# Designing a minibinder against FlgC

A phenylalanine on a helix near the N-terminus of FlgC offers a binder a broad aromatic ring to lean against. FlgC, a bacterial flagellar protein, was the target for a helical minibinder of 73 residues. The structures and effects described here came from a model and remain plausible but untested predictions.

Target sequence: MISSMSGAVSAINGFERKMGVTSNNVANSQTDGFKKSRADLKEGETGGVEVEITQVNDPGPVVTVQENGVAVEKEMSNVDLAEEIPQTIVAETGYEANLKILKTEDEMLGTLLDIVG

Starting binder: ESAEEAALRDIAAREIFISTMSELIELAKSGGDKEKIRDAGKAGLAIKRRSLETGDLDELKRSMRELIRRVKS

Computed backbone of the complex, before any changes:
């Protein structure tokens, strides 16, 4: 039905959005004061995938460093690479797999119909 | 179950469908009954669509195996 086609397309878009969010978090894991975002994929009203993006405002670790003989507190990024890197891999894998699968399904169905049609 | 897990399960269902279509293509190339193979292709689409709605991969696998068996009989 229509929901299964829109489900595959919305899943591609969802994984793409998640890939962007988790990659941006990874890229800013060393950016002082950075607050990570989270992309949550959920089933939409029509059966497809919807994306909810929120900022996680929990404070990162605070460290004291010396700058020009003055103690300065720096708040580090709240990104945890142990959590972000696997999420980036899952998002990349899901995105690429969905694209390849949709293309392959179209090609194989067309090939079958050409042979038996 | 998260939406991510559901989407990955849908990927697995589509891979099973692709494998079934590949078997039908091979049967057609080896001189199989084209009318049975065409009907199997249509049934395979319906089975895939139902599996995507139910999330039942085990039933999908069983249905695809039976579909191929009937074409070969």
């Amino acid at each position: 039905m229509i929901s299964s086609m829109s489900g595959a397309v919305s899943a591609i878009n969802g994984f793409e959005r998640k890939m962007g969010v988790t990659s941006n978090n990874v890229a800013n894991s060393q950016t002082d004061g950075f607050k990570k975002s989270r992309a949550d994929l959920k089933e939409g009203e029509t059966g497809g995938v919807e994306v909810e993006i929120t900022q996680v405002n929990d404070p990162g670790p605070v460290v004291t460093v010396q700058e020009n003989g003055v103690a300065v507190e720096k708040e580090m990024s709240n990104v945890d690479l142990a959590e972000e890197i696997p999420q980036t891999i899952v998002a990349e894998t899901g995105y690429e797999a969905n694209l390849k699968i949709l293309k392959t399904e179209d090609e194989m169905l067309g090939t079958l119909l050409d042979i038996v049609g | 179950e998260s939406a991510e897990e559901a989407a990955l399960r849908d990927i697995a269902a589509r891979e099973i469908f692709i494998s079934t279509m590949s078997e039908l293509i091979e049967l057609a190339k080896s001189g199989g009954d084209k009318e049975k193979i065409r009907d199997a292709g249509k049934a395979g689409l319906a089975i895939k669509r139902r599996s995507l709605e139910t999330g039942d991969l085990d039933e999908l696998k069983r249905s695809m195996r039976e579909l191929i068996r009937r074409v070969k009989s």

Each candidate was made from the running best, initially the starting binder, and compared with it. Edits always refer to binder residues.

## 1. K34V

K34V was expected to hurt. It replaced a long, charged side chain on the binder's second helix with a short, branched one. Neither version could be placed reliably on the target, so contacts offered no explanation.

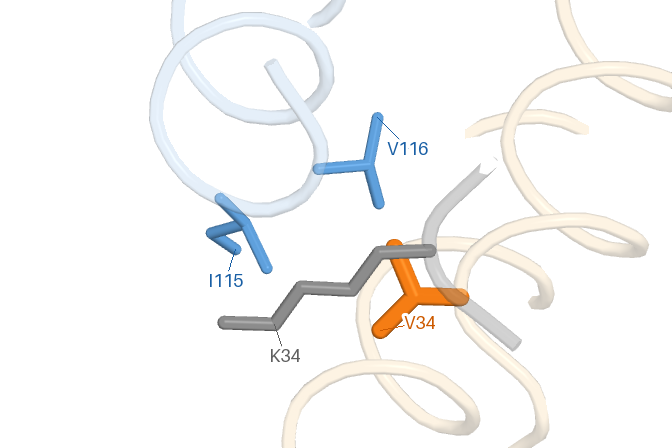
K34V beside target I115 and V116, with the old side chain in gray, the new one in orange and target residues in blue. Here and below, any dashes link polar atoms that lie close in one sampled model; some don't hold up in repeat predictions, and the text doesn't count them.

## 2. A7I/I18S/I25L

A7I/I18S/I25L, all on the first helix, was expected to hurt. It added bulk at position 7, made 18 small and polar, and moved the branch point at 25. The binder's placement remained uncertain, leaving the cause unknown.

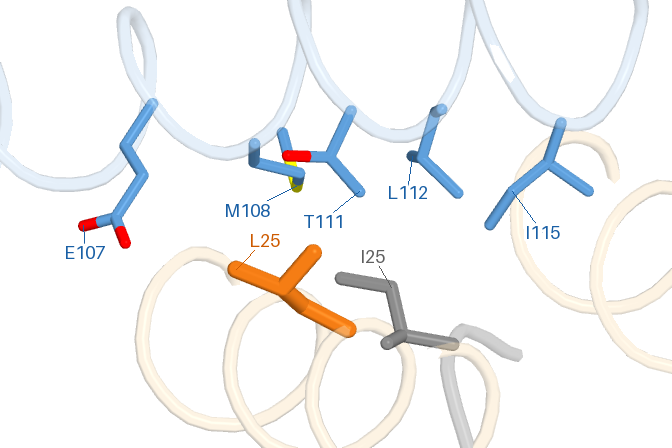
I25L with target E107, M108, T111, L112 and I115.

## 3. E4D/R14M/L24H

For E4D/R14M/L24H, the prediction was that it would hurt. The first helix got a shorter acid, lost a positive charge and traded a leucine for a polar ring. There was no dependable interface to interpret.

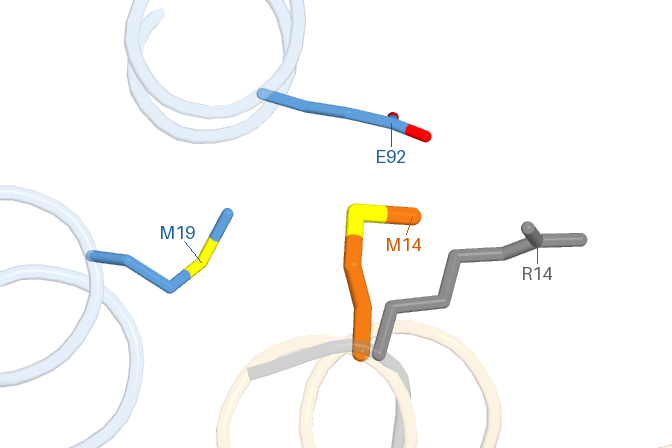
R14M near target M19 and E92, with the old binder laid onto the new pose.

## 4. A7T/I25L/I37F

A7T/I25L/I37F was also expected to hurt. A hydroxyl and a reshaped hydrophobe on the first helix, plus an aromatic ring on the second, left the binding mode unresolved. The starting binder remained the running best.

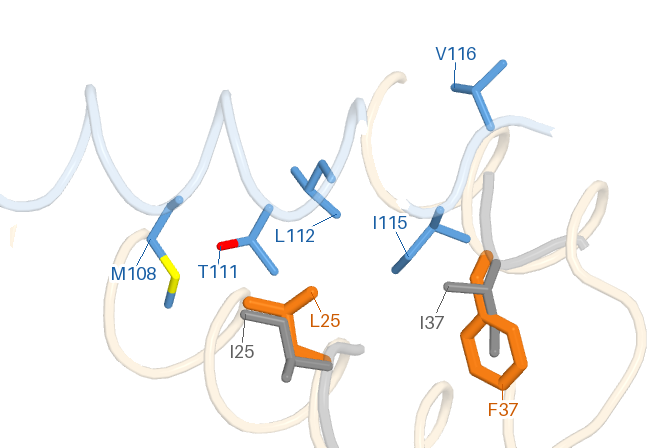
I25L and I37F with target M108, T111, L112, I115 and V116.

## 5. I18V

I18V was expected to help and became the running best. The binder now had a credible position on the target, with V18, midway along its first helix, nestled against target I101, T104, E105 and M108. Valine is isoleucine minus one carbon, so a slightly smaller hydrophobe may have let the helices sit closer.

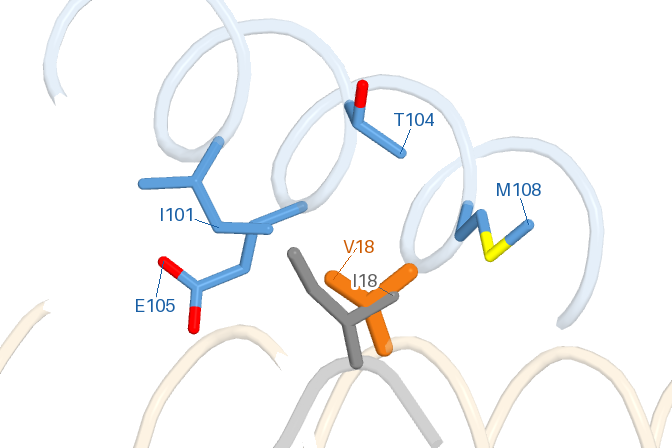
I18V among target I101, T104, E105 and M108.

## 6. E4D/D10E/K34I

E4D/D10E/K34I was expected to hurt badly, and the model could no longer place the binder with confidence. Binder E4 had formed a salt bridge with target K18 while touching F15 and L41. Binder K34 had hydrogen-bonded to the backbone of target I115 and rested on V116, whereas binder D10 only grazed the target's N-terminus. Aspartate has less reach and isoleucine has no side-chain donor, so both ends of the interface may have loosened.

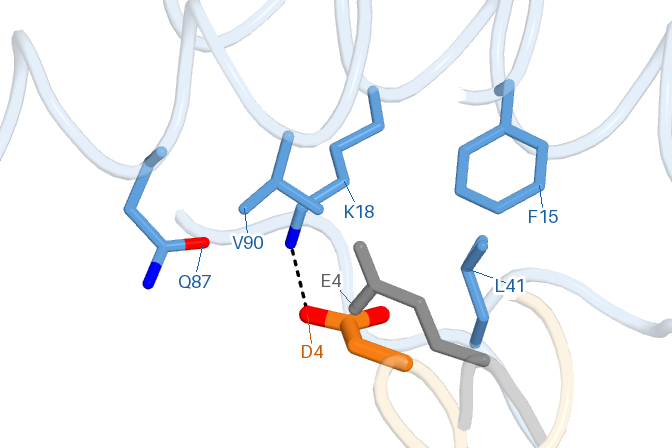
E4D with target F15, K18, L41, Q87 and V90.

## 7. L8F/M21I/L45E

L8F/M21I/L45E was expected to help greatly, and all three edits were carried forward. Binder L8 had touched only target F15, but F8 also reached V90, T93 and G94. Glycine has no side chain, which plausibly left room for a flat ring.

Binder I21 kept methionine's contact with target M108 and added L109 and L112, although binder S22 lost M108. On the second helix, E45 touched target L109 as leucine had. Broader hydrophobic packing probably drove the gain, but no edit was tested alone.

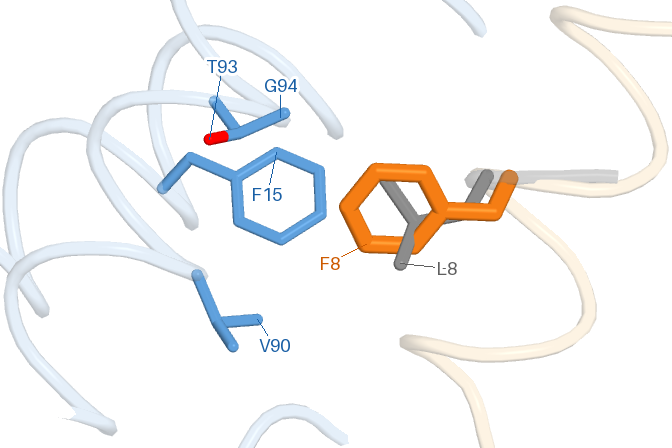
L8F against target F15, V90, T93 and G94.

## 8. E4Y/F8H/K48R

E4Y/F8H/K48R was expected to hurt. Binder Y4 lay against target F15, L41 and V90 but gave up the salt bridge to K18. The smaller, more polar H8 held none of phenylalanine's contacts, while R48 preserved the salt bridge to target E105.

Elsewhere, binder A6 and R9 gained target E43 and binder R14 gained packing against E105, while binder V18 lost target I101 and binder E45 lost L109. The losses at positions 4 and 8 probably outweighed the gains.

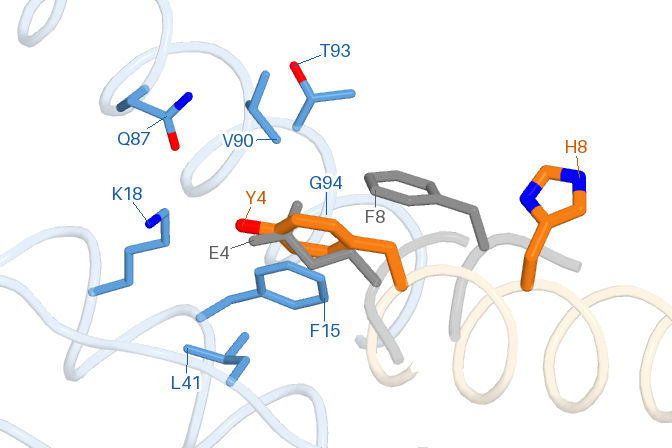
E4Y and F8H with target F15, K18, L41, Q87, V90, T93 and G94.

## 9. F17H/I21P/K48A

A large setback was predicted for F17H/I21P/K48A, which left the binder's position in doubt. Binder F17 had covered target E105 and L109, binder I21 had met target M108, L109 and L112, and binder K48 had paired with target E105. Proline disrupts helical hydrogen bonding, making I21P a natural suspect, though the other edits also removed hydrophobic surface and a charge.

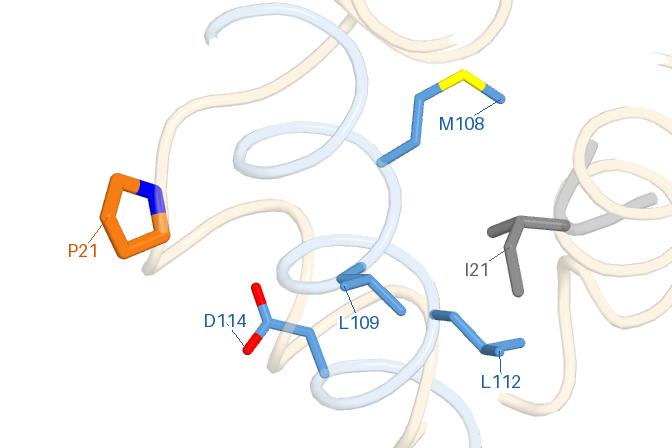
I21P by target M108, L109, L112 and D114, with the variant laid onto the earlier design's pose.

## 10. E4D/I21Q/L52I

E4D/I21Q/L52I was expected to hurt severely, and no reliable arrangement emerged. It shortened the acid that had reached target K18 and put a polar amide where isoleucine had met target M108, L109 and L112. Either could have been costly. Binder L52 had only brushed target S4, so its replacement probably mattered less.

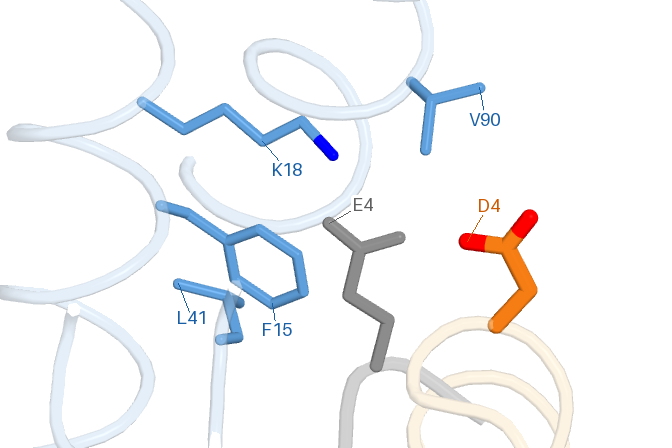
E4D by target F15, K18, L41 and V90, with the variant laid onto the earlier design's pose.

## 11. A7K/F8W/E53M

The model expected A7K/F8W/E53M to hurt considerably. Binder K7 lost alanine's contact with target F15, and W8 kept only target G94 from phenylalanine's patch, suggesting that the double ring was too large. Binder M53 had no lasting contact where glutamate had skimmed target M1. Binder A3 also lost target L41, and binder E45 lost L109.

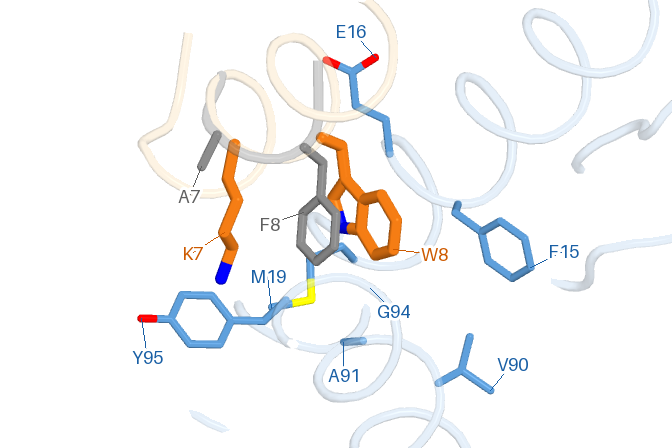
F8W and A7K with target F15, E16, M19, V90, A91, G94 and Y95, the old binder laid onto the new pose.

## 12. A7M

A7M alone was expected to hurt. Methionine touched target F15 as alanine had, but binder F8 lost F15 and binder E4 lost its packing against target L41. The new side chain seemed to disturb its neighbours without finding additional partners.

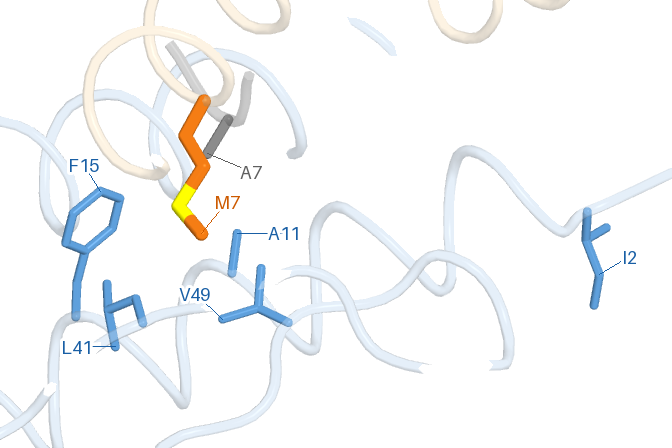
A7M with target I2, A11, F15, L41 and V49.

## 13. E4K/L24Y/A28I

E4K/L24Y/A28I was expected to hurt badly, and the modelled complex became unreliable. Lysine at position 4 likely turned attraction to target K18 into repulsion. The other edits added bulk where binder L24 had touched target L112 and binder A28 had grazed target I115 and V116, so crowding was also possible.

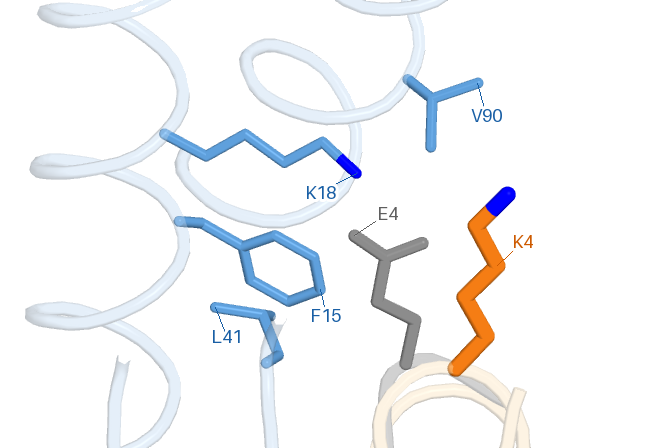
E4K by target F15, K18, L41 and V90, with the variant laid onto the earlier design's pose.

## 14. F17I/R38F/E53S

F17I/R38F/E53S was expected to hurt, and the binder adopted a different pose. Position 17 moved from target E105 and L109 to I115. Binder R38 had touched target V116 and hydrogen-bonded to its backbone, whereas F38 lay against target M108 and T111, with a backbone hydrogen bond to T111. Binder S53 had no stable partner. Losing the arginine may have released this end, but the rearrangement obscured individual effects.

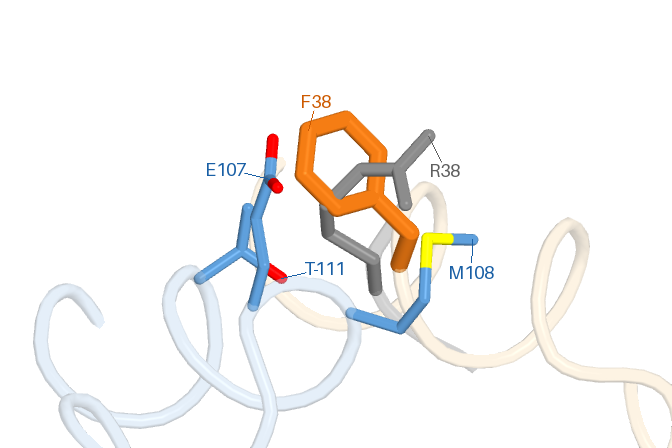
R38F with target E107, M108 and T111, the old binder laid onto the new pose.

## 15. F17I/I25L/E53D

Together, F17I/I25L/E53D were expected to hurt a great deal. Binder I17 lost target L109 and scarcely reached E105, while binder L25 kept target T111 and L112 but lost M108. Binder V18 lost target M108, binder I21 lost L112, and binder R14 lost its hydrogen bond to the backbone of target S4. A new hydrogen bond from binder D53 to target S3 apparently could not offset the thinner central packing.

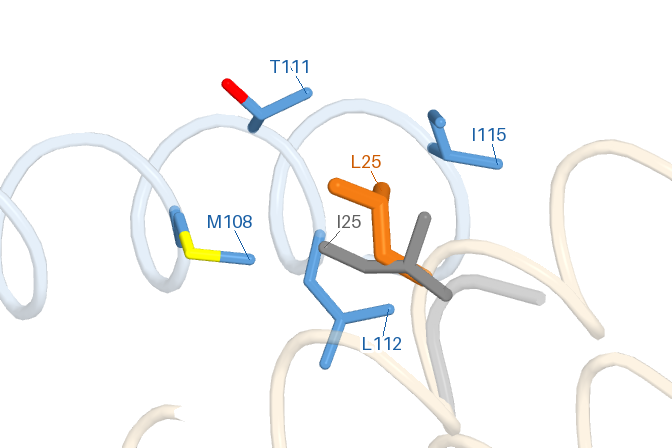
I25L with target M108, T111, L112 and I115.

## 16. A3Q/A7E/K48M

A3Q/A7E/K48M was expected to help and became the running best. Binder Q3 kept alanine's contacts with target L41 and K42 and added E43, including a hydrogen bond to its backbone. Binder E7 touched target A11 and V49 as well as F15, presumably through its carbon stem. Given the A7M result, length alone was unlikely to explain a benefit there.

Binder M48 gave up the salt bridge and only brushed target E105, and binder E45 lost target L109. The new contacts at the start of the first helix probably outweighed these losses, though the edits were not separated.

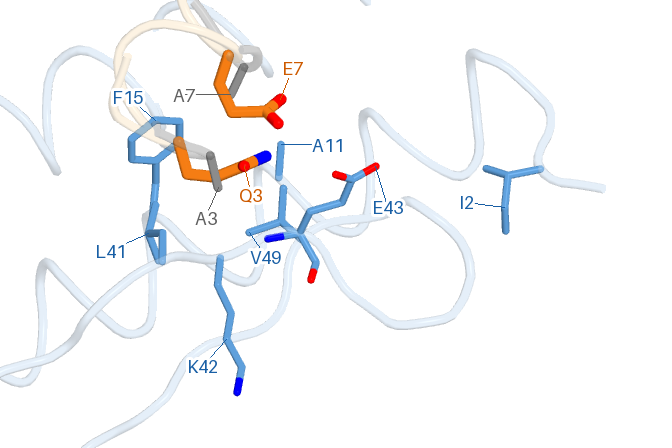
A3Q and A7E with target I2, A11, F15, L41, K42, E43 and V49.

## The resulting design

Candidate 16 was the best overall, carrying A3Q/A7E/L8F/I18V/M21I/L45E/K48M. It was predicted to be far better than the start and had a confidently modelled interface.

Final binder: ESQEEAEFRDIAAREIFVSTISELIELAKSGGDKEKIRDAGKAGEAIMRRSLETGDLDELKRSMRELIRRVKS

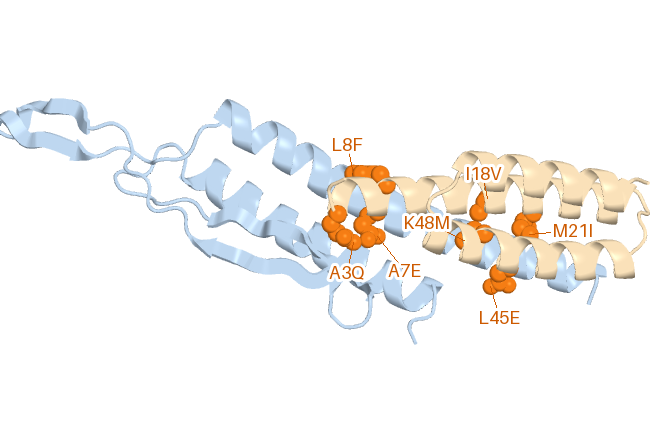
The final complex, with the target in pale blue, the binder in pale orange and side chains that differ from the start as orange spheres.

## What FlgC wants from a binder

The predictions favored a long helix laid along the target's hydrophobic stripe from I101 to I115. Binder V18 suited the space between target I101 and M108, and was the only improvement shown by a lone edit. Around it, binder F17, I21, L24 and I25 supplied hydrophobic cover, while binder R14 paired with target E105.

Near target F15, the favored designs had phenylalanine at binder position 8 and glutamate at 4, reaching target K18. Glutamine at 3 and glutamate at 7 extended the interface onto the target's strands. At the opposite end, binder K34 and R38 provided long hydrogen-bond donors for the backbone of target I115 and V116. The salt bridge from binder position 48 appeared dispensable.

The predictions argued against methionine at binder position 7. On weaker evidence from combined edits, they also disfavored shortening, neutralizing or reversing the acid at 4, histidine or tryptophan at 8, replacing the phenylalanine at 17, proline or glutamine at 21, and hydrophobes at 34 or 38.